Researcher: The target is a DUF4399 domain-containing protein from Limnohabitans sp., possibly just one domain of it. The site is a patch of strands with adjoining loops, and the binder is a nanobody, numbered sequentially along its chain.

Target sequence: MMNISAATVLLAATGFASTALAQTGSVKLVSPIDGAMLDAPGPIQVVYEVVSGPKVDHVHLYVDGKETAVLREARGTHNLKPLSSGAHEVCIKAVTRAHVPTGLEQCNKITVQ

Starting nanobody: QVQLVETGGGLVQAGGSLRLSCAASGNISSFYFMGWYRQAPGKQRELVAAIFSDGGTLYADSVQGRFTISRDNAKNAVYLQMNSLTPEDTAVYFCNAIIMLRRGSGLPKDYWGQGTQVTVSS

Modelled complex:
């Protein structure tokens, strides 16, 4: 029947929309999309978009937790070095002008086969 | 079931122009990204031009000022006007779109056309 414990859903409101409303920038890791299956070894071109806000100045690019680039354009591409076969994680993480992390990020998991 | 249909490729002399078109069919809710990639023989596929959901654009350095991307949202189409072509522009050009389907999983998906050949003779 139904039985969503609606009380459970309502308690998630304590996480406060106010923190979400404080962020006026955004980051998007456009390509490779999350879940992408990439063929054969070779360069992977990252396509990204950053919408600046009060604290969001630019992004840093991470592959498998390791910073590989500083990306300063609102929209751009970056060619990764070839990745080994298997699962990888690609993230862009927004920072202030002083390179202080903002907490705003997007990570996509990809598979090289 | 989205199809991307590319047209406008062909043979042109250096200094000439071509206009590529890519139309997307299907029950599309929104476009996150539309763009053109190209791949020359023995080269890696590279982004040439893109238009984002907010209308902003991105161009590869090698085509900046010569190529113009535009979009017709009513037709679900993207266009690439290519001017001042050189033999270095010879490649297969692929349309790419990241699309949210109206009746899909609610997640955007990556779609590619079959490619259209552009050949620039000197």
């Amino acid at each position: 029947m139904m039985n969503i414990s609606a009380a459970t859903v309502l308690l998630a409101a304590t996480g406060f929309a106010s923190t979400a409303l404080a962020q006026t920038g955004s980051v998007k890791l456009v390509s490779p999309i999350d879940g992408a299956m990439l063929d054969a070894p070779g360069p992977i071109q990252v396509v990204y978009e950053v919408v600046s806000g009060p604290k969001v100045d630019h992004v840093h690019l991470y592959v498998d937790g390791k910073e590989t680039a500083v990306l300063r354009e609102a929209r751009g591409t970056h060619n990764l070095k070839p990745l080994s076969s298997g699962a990888h994680e690609v993230c862009i993480k927004a920072v202030t002008r002083a390179h202080v992390p903002t907490g705003l990020e997007q990570c996509n998991k990809i598979t090289v086969q | 079931q989205v199809q991307l249909v590319e047209t406008g490729g062909g043979l042109v002399q250096a200094g000439g122009s071509l206009r590529l078109s890519c139309a997307a069919s299907g029950n599309i809710s929104s476009f996150y990204f539309m763009g053109w990639y190209r791949q020359a023989p023995g080269k890696q596929r590279e982004l040439v031009a893109a238009i984002f959901s907010d209308g902003g654009t991105l161009y590869a350095d090698s085509v900046q000022g010569r190529f113009t991307i535009s979009r017709d949202n009513a037709k679900n189409a993207v266009y690439l006007q290519m001017n001042s072509l050189t033999p270095e522009d010879t490649a297969v050009y692929f349309c790419n779109a990241i699309i949210m389907l109206r009746r899909g999983s609610g997640l955007p998906k990556d779609y590619w056309g079959q490619g259209t050949q552009v050949t620039v003779s000197s």

How do they meet?

Modeller: The structures, and the effect of every mutation, are computed predictions rather than measurements. The binder's Phe33 in CDR1 rests on the target's Val30 and Val47. In CDR2, Phe52, Asp54 and Leu58 gather around the target's Arg75, while Ile98 and Asp110 in CDR3 meet the target's Ile33. Framework Gln44 and Leu47 also touch the target. Each step is compared with the template, the best design so far.

Researcher: What does L58N do?

Modeller: It brings a large predicted loss. The binder's Leu58 lies against the target's Arg75 and Gly76, but with asparagine no reliable complex emerges. A polar amide probably cannot replace leucine's nonpolar cover there.

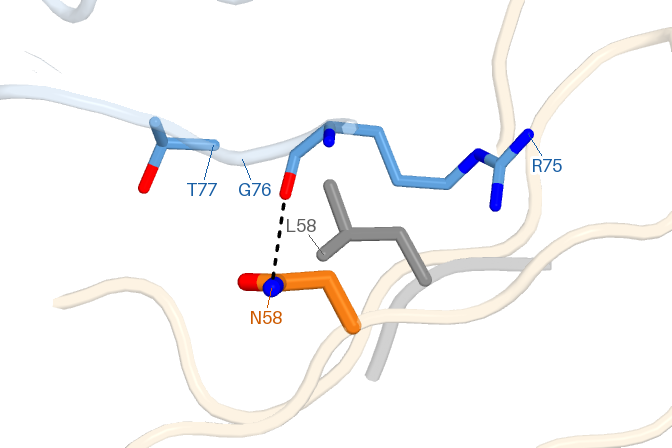
L58N beside the target's Arg75, Gly76 and Thr77, with the old side chain gray, the new one orange and target residues blue. Dashes in these pictures mark polar contacts in a single prediction; the text counts only contacts that most of the models share.

Researcher: And F52L+L58V?

Modeller: Predicted affinity is far lower, and the binder's placement becomes uncertain. Its Phe52 spans the target's Val30, Glu49 and Arg75. Both replacements are hydrophobic but smaller, so they may lack the reach, though their effects cannot be separated.

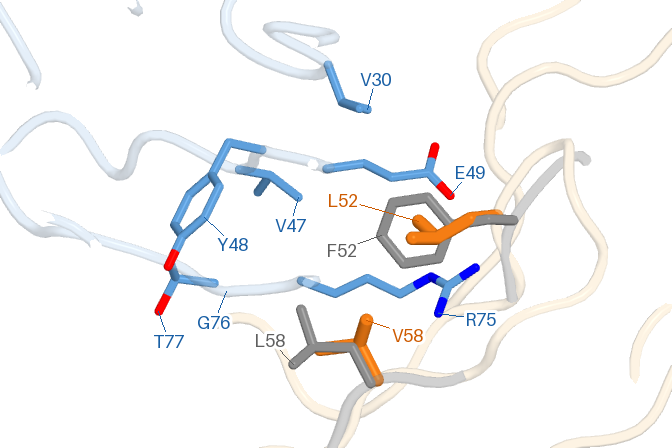
F52L+L58V laid onto the earlier pose, near the target's Val30, Val47, Glu49 and Arg75.

Researcher: What about F52H+D54G+I98V?

Modeller: That is predicted to weaken binding greatly, with no dependable pose. The binder's ring at 52 turns polar, its Asp54 salt bridge to the target's Arg75 is removed, and its Ile98, against the target's Val30 and Ile33, is shortened. Any of these could contribute.

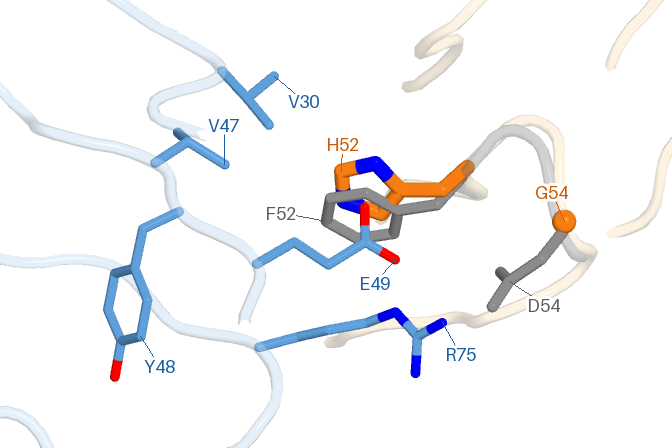
F52H and D54G laid onto the earlier pose, near the target's Val30, Glu49 and Arg75.

Researcher: How does Y32H in CDR1 fare?

Modeller: Predicted affinity is lower. Tyrosine and histidine both only graze the target's Lys28, so the contacts do not explain the drop.

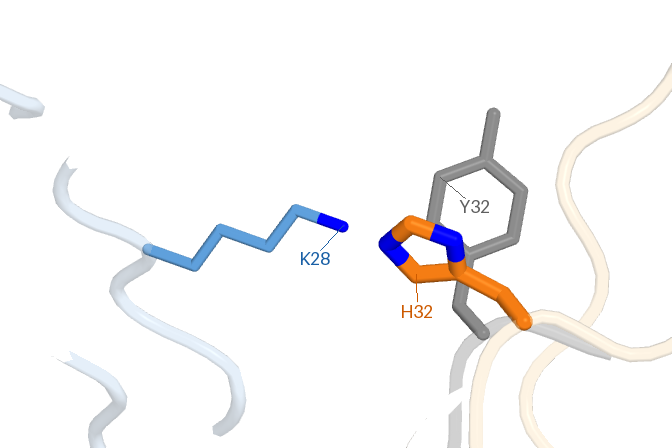
Y32H beside the target's Lys28.

Researcher: Next is F33L+L58S.

Modeller: The predicted loss is large. Neither new side chain keeps a stable contact, and the binder shifts. Its Phe52 picks up the target's Val47, but its Leu47 loses a backbone hydrogen bond to the target's Gln45, and CDR3 leaves the target's Ile33. Shrinking two packing residues together may unseat it.

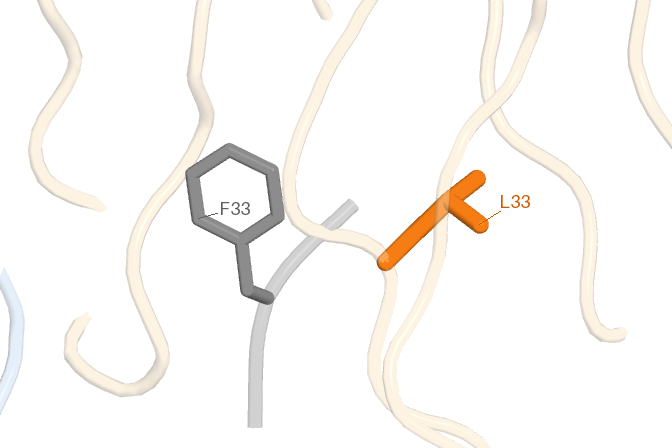
F33L with the old binder laid onto the new pose, and no target residue close enough to draw.

Researcher: What happens with D54Y?

Modeller: Predicted affinity falls sharply, and no trustworthy pose remains. The binder's Asp54 pairs with the target's Arg75 while sitting near the like-charged Glu49. Tyrosine removes both attraction and repulsion, so the salt bridge seems worth that repulsion, although the ring's bulk could also be at fault.

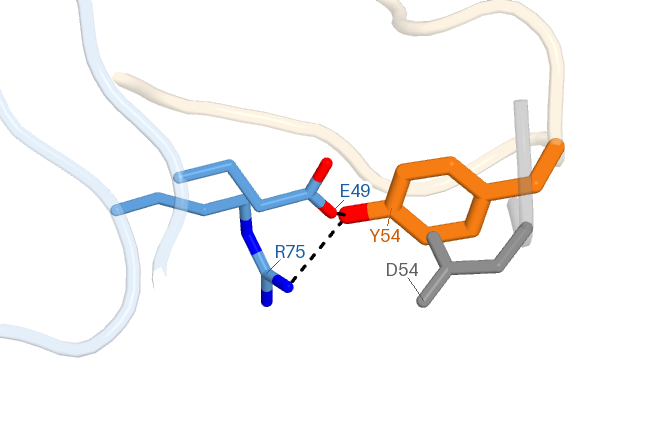
D54Y beside the target's Glu49 and Arg75.

Researcher: And F33A+R103P?

Modeller: It is predicted to weaken binding considerably. Alanine loses the contacts that the binder's Phe33 makes with the target's Val30 and Val47. CDR3 position 103 has no lasting contact either way, but proline could reshape the loop, so the cause is unsettled.

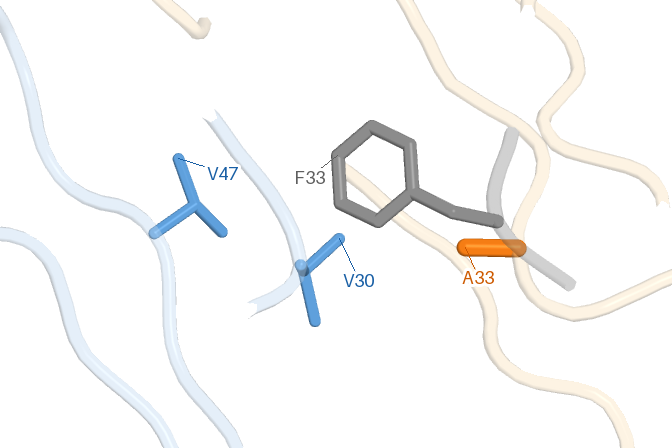
F33A beside the target's Val30 and Val47.

Researcher: What does D54H+L58E give?

Modeller: A large predicted loss, without a credible pose. The binder gives up both its Asp54 salt bridge and its Leu58 packing at the target's Arg75. An acid at 58 apparently does not compensate.

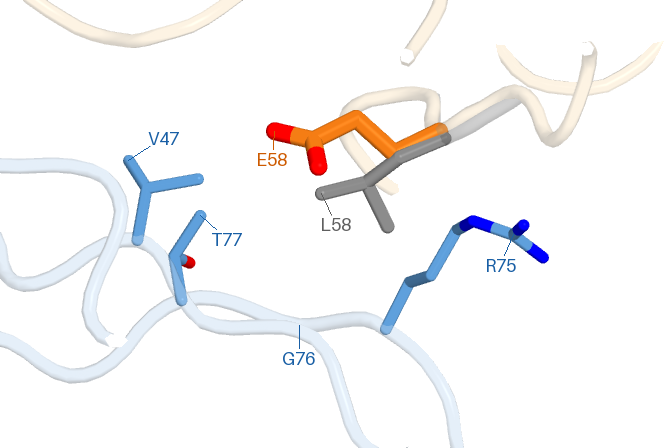
L58E laid onto the earlier pose, near the target's Val47, Arg75, Gly76 and Thr77.

Researcher: How about P108L+D110E in CDR3?

Modeller: Predicted affinity is higher, and this becomes the template. Oddly, both positions touch the target's Ile33 less: 108 goes from glancing contact to nothing steady, and 110 from packing to grazing. Meanwhile the binder's Tyr32 gains contact with the target's Val30. The loops may settle differently, but neither mutation can be credited alone.

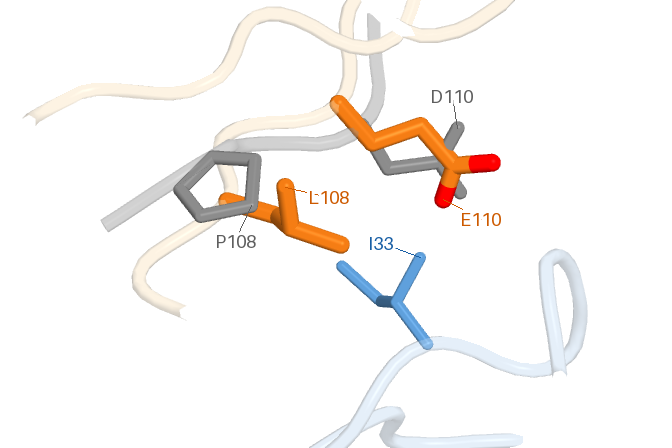
P108L+D110E beside the target's Ile33.

Researcher: What of M100S?

Modeller: Predicted affinity is about the same, so the template keeps methionine. Neither side chain at this CDR3 position holds a consistent contact with the target.

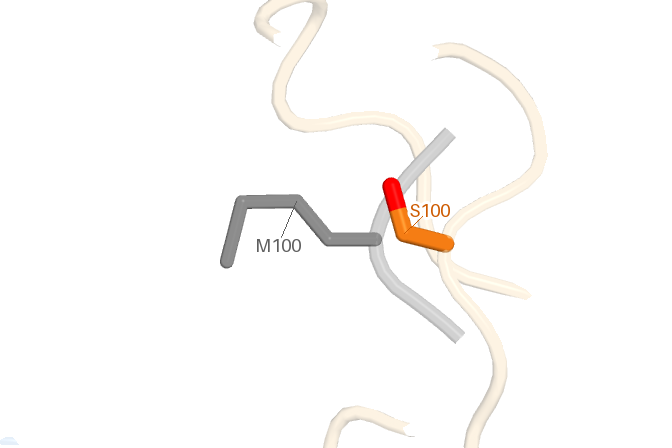
M100S, with no target residue close enough to draw.

Researcher: And F52H+T57I?

Modeller: The pair is predicted to weaken binding sharply, leaving the pose unresolved. The binder's Phe52 lies on the target's Glu49 and Arg75, whereas its Thr57 only brushes Arg75. That makes the smaller, more polar ring the likelier cause, though it is not isolated.

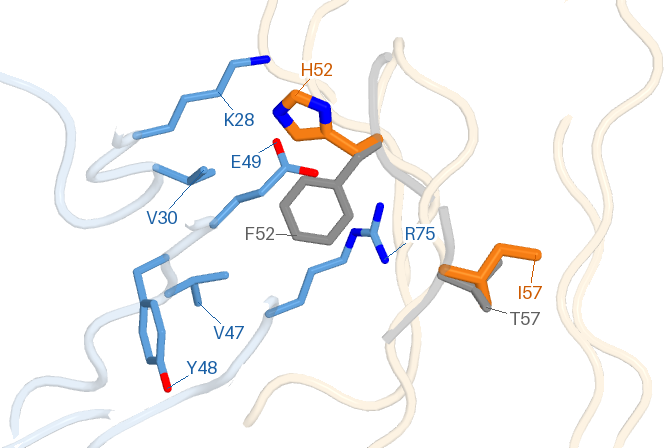
F52H+T57I laid onto the earlier pose, near the target's Val30, Glu49 and Arg75.

Researcher: What comes of Y32F+F52M?

Modeller: Another large predicted loss, with no reliable placement. The binder's Tyr32, now against the target's Lys28 and Val30, loses its hydroxyl, and a flexible chain replaces the flat ring at 52. Hydrophobic character alone seems insufficient across this pair.

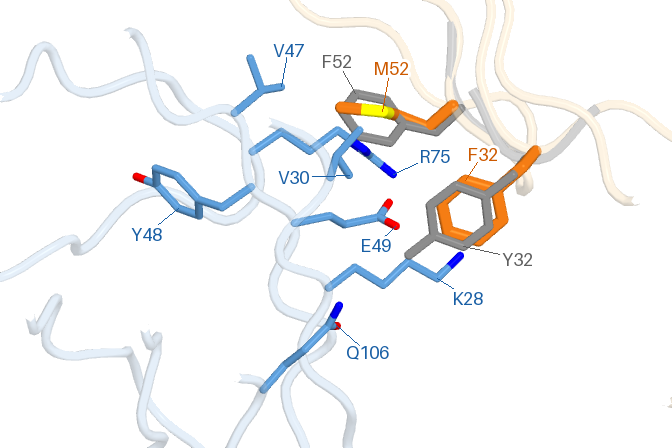
Y32F+F52M laid onto the earlier pose, near the target's Lys28, Val30, Glu49 and Arg75.

Researcher: Then F33I+G56K+L58I?

Modeller: Predicted affinity is much lower, and the binder docks differently. Its Ile33 merely skims the target, and its Ile58 moves from the target's Arg75 and Gly76 to Val47 and Thr77. The new Lys56 in CDR2 puts a positive charge near the target's Arg75, a plausible repulsion.

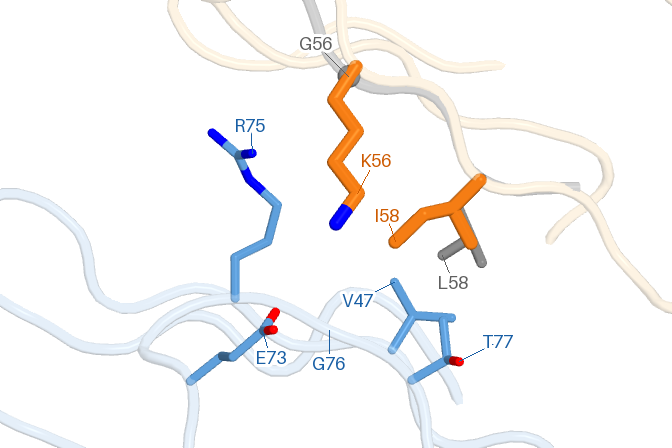
G56K and L58I with the old binder laid onto the new pose, near the target's Val47, Arg75 and Thr77.

Researcher: What about F33L alone?

Modeller: Predicted affinity is essentially unchanged, and the template stays. Leucine only grazes the target's Val30 and loses Val47, but the binder's Tyr32 gains a hydrogen bond to the target's Glu49, and its Glu110 settles on the target's Ile33. The ring seems dispensable, which points to L58S in the earlier pair, although that template differed.

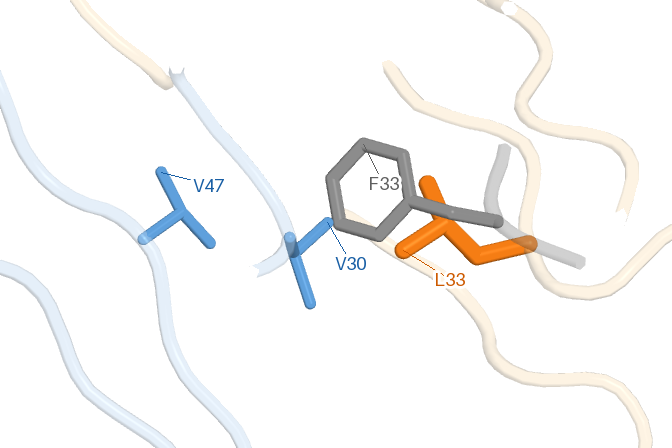
F33L beside the target's Val30 and Val47.

Researcher: And L58A?

Modeller: The predicted loss is large, with no convincing pose. Alanine is nonpolar but probably too short to cover the target's Arg75 and Gly76. Taken with asparagine, it suggests that both size and nonpolar character matter.

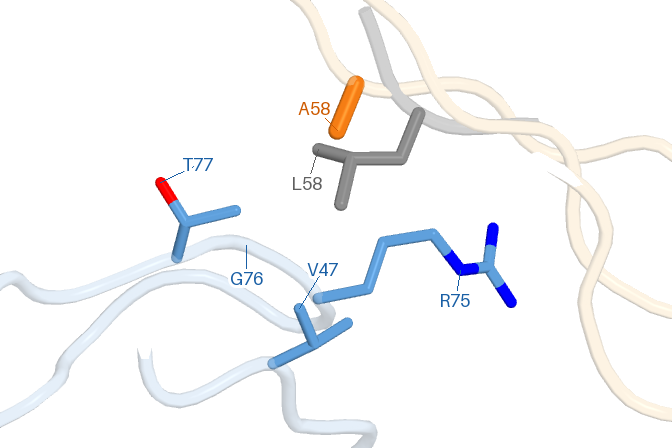
L58A beside the target's Val47, Arg75, Gly76 and Thr77.

Researcher: What does F52L+G56S+L58F do?

Modeller: It is predicted to weaken binding greatly. The binder slides: its Phe58 covers the target's Val30, Val47, Glu49 and Arg75, its Ser56 hydrogen-bonds to the target's Lys28, and its Asp61 pairs with Arg75. But its Leu52 hardly engages, and its Tyr32 loses the target's Lys28 and Val30. The new contacts apparently do not repay the displaced ones.

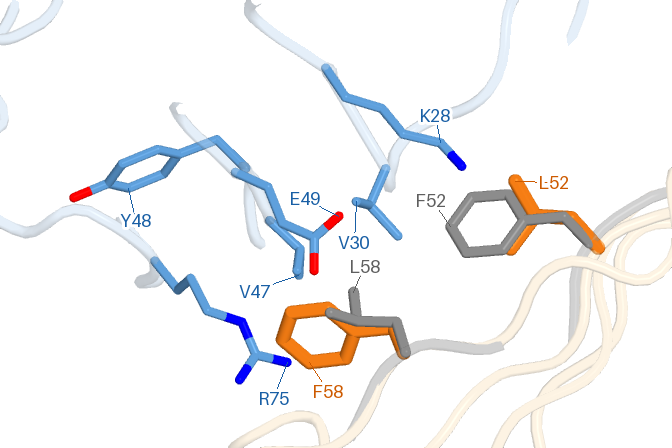
F52L and L58F with the old binder laid onto the new pose, near the target's Lys28, Val30, Glu49 and Arg75.

Researcher: How does M100L+L108P+E110D fare?

Modeller: Predicted affinity is lower. Restoring the binder's Pro108 and Asp110 restores their contacts with the target's Ile33, but its Tyr32 leaves the target's Val30 and its Leu47 leaves the target's Val47. Position 100 still makes no stable contact, so undoing the earlier pair is the likelier cause.

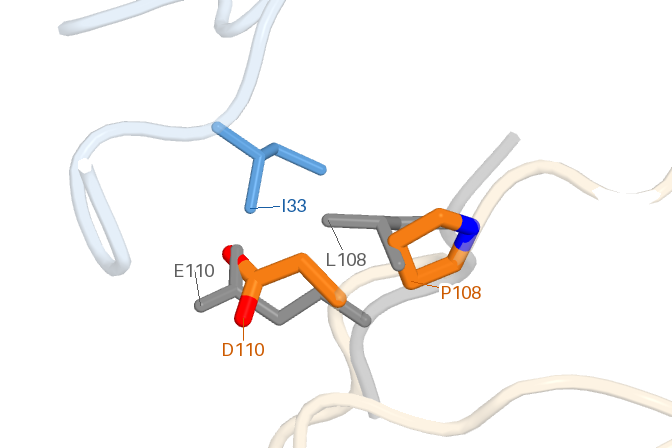
L108P and E110D beside the target's Ile33.

Researcher: What about G106N in CDR3?

Modeller: It is predicted to strengthen binding and is carried forward. Glycine has no steady contact, whereas asparagine hydrogen-bonds to the target's Lys28 and Gln106 and rests against the latter. Its amide, both donor and acceptor, seems to suit this polar spot. The binder's Tyr32 also hydrogen-bonds to the target's Glu49 and its Met100 reaches Lys28, though its Phe33 loses the target's Val47.

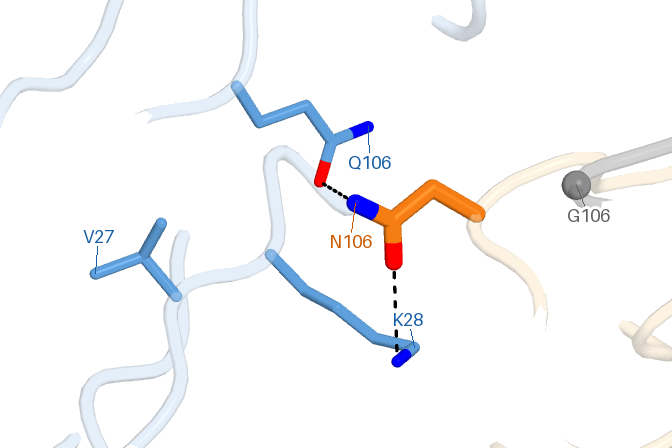
G106N beside the target's Val27, Lys28 and Gln106.

Researcher: And F33M+I98A+L107K?

Modeller: That gives a predicted gain and becomes the template. The binder's Met33 keeps the contact with the target's Val30, which position 98 only brushes before and after. Unlike Leu107, the binder's Lys107 engages, lying against the target's Asp34 and hydrogen-bonding to its Asn108 and the backbone of its Cys107. The binder's Asn106 adds backbone hydrogen bonds to the target's Lys28 and Gln106, and its Leu108 reaches Lys28, while Tyr32 and Asn106 shed some packing. Lysine's long, polar-tipped chain is a plausible contributor, but it is not isolated.

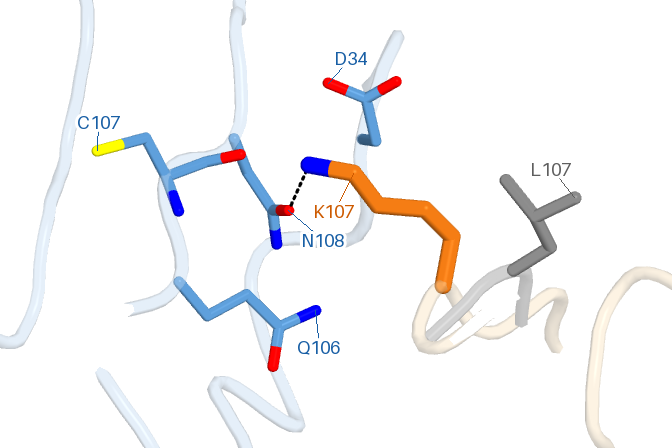
L107K beside the target's Asp34, Gln106, Cys107 and Asn108.

Researcher: Where does that leave the design?

Modeller: That template is the overall best, carrying F33M+I98A+G106N+L107K+P108L+D110E. Its interface is confidently modelled, and its predicted affinity is far higher than at the start.

Final nanobody: QVQLVETGGGLVQAGGSLRLSCAASGNISSFYMMGWYRQAPGKQRELVAAIFSDGGTLYADSVQGRFTISRDNAKNAVYLQMNSLTPEDTAVYFCNAAIMLRRGSNKLKEYWGQGTQVTVSS

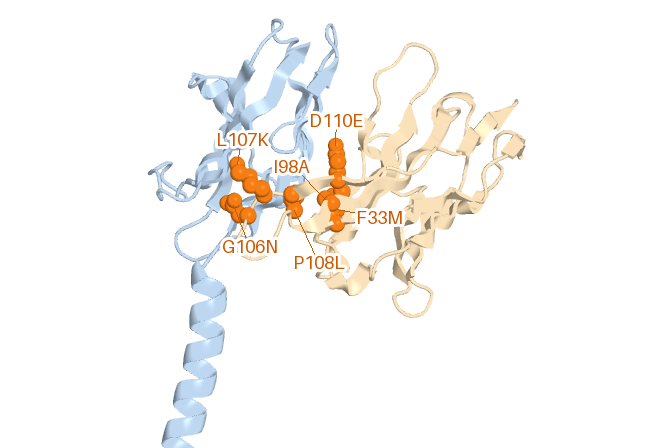
The whole final complex, with the target pale blue, the binder pale orange and side chains that differ from the start as orange spheres.

Researcher: So what does this target want from a binder?

Modeller: The predictions favor an intact CDR2 around the target's Arg75: leucine at 58 for packing, aspartate at 54 for the salt bridge, and probably phenylalanine at 52, which is never changed alone. In CDR1 they favor Tyr32, between the target's Lys28 and Glu49, and accept phenylalanine, leucine or methionine at 33, near the target's Val30. The framework's Gln44 and Leu47 add contacts with the target's Pro43 and Gln45, though neither is varied.

The predicted gains all involve CDR3: an amide at 106 for the target's Lys28 and Gln106, and, with less individual support, lysine at 107 toward the target's Asp34 and Asn108, leucine at 108 over its Lys28 and Val30, and glutamate at 110 by its Ile33. The predictions argue against small or polar residues at 58, tyrosine at 54, histidine at 32, and combinations that shift the binder off its CDR2 footing.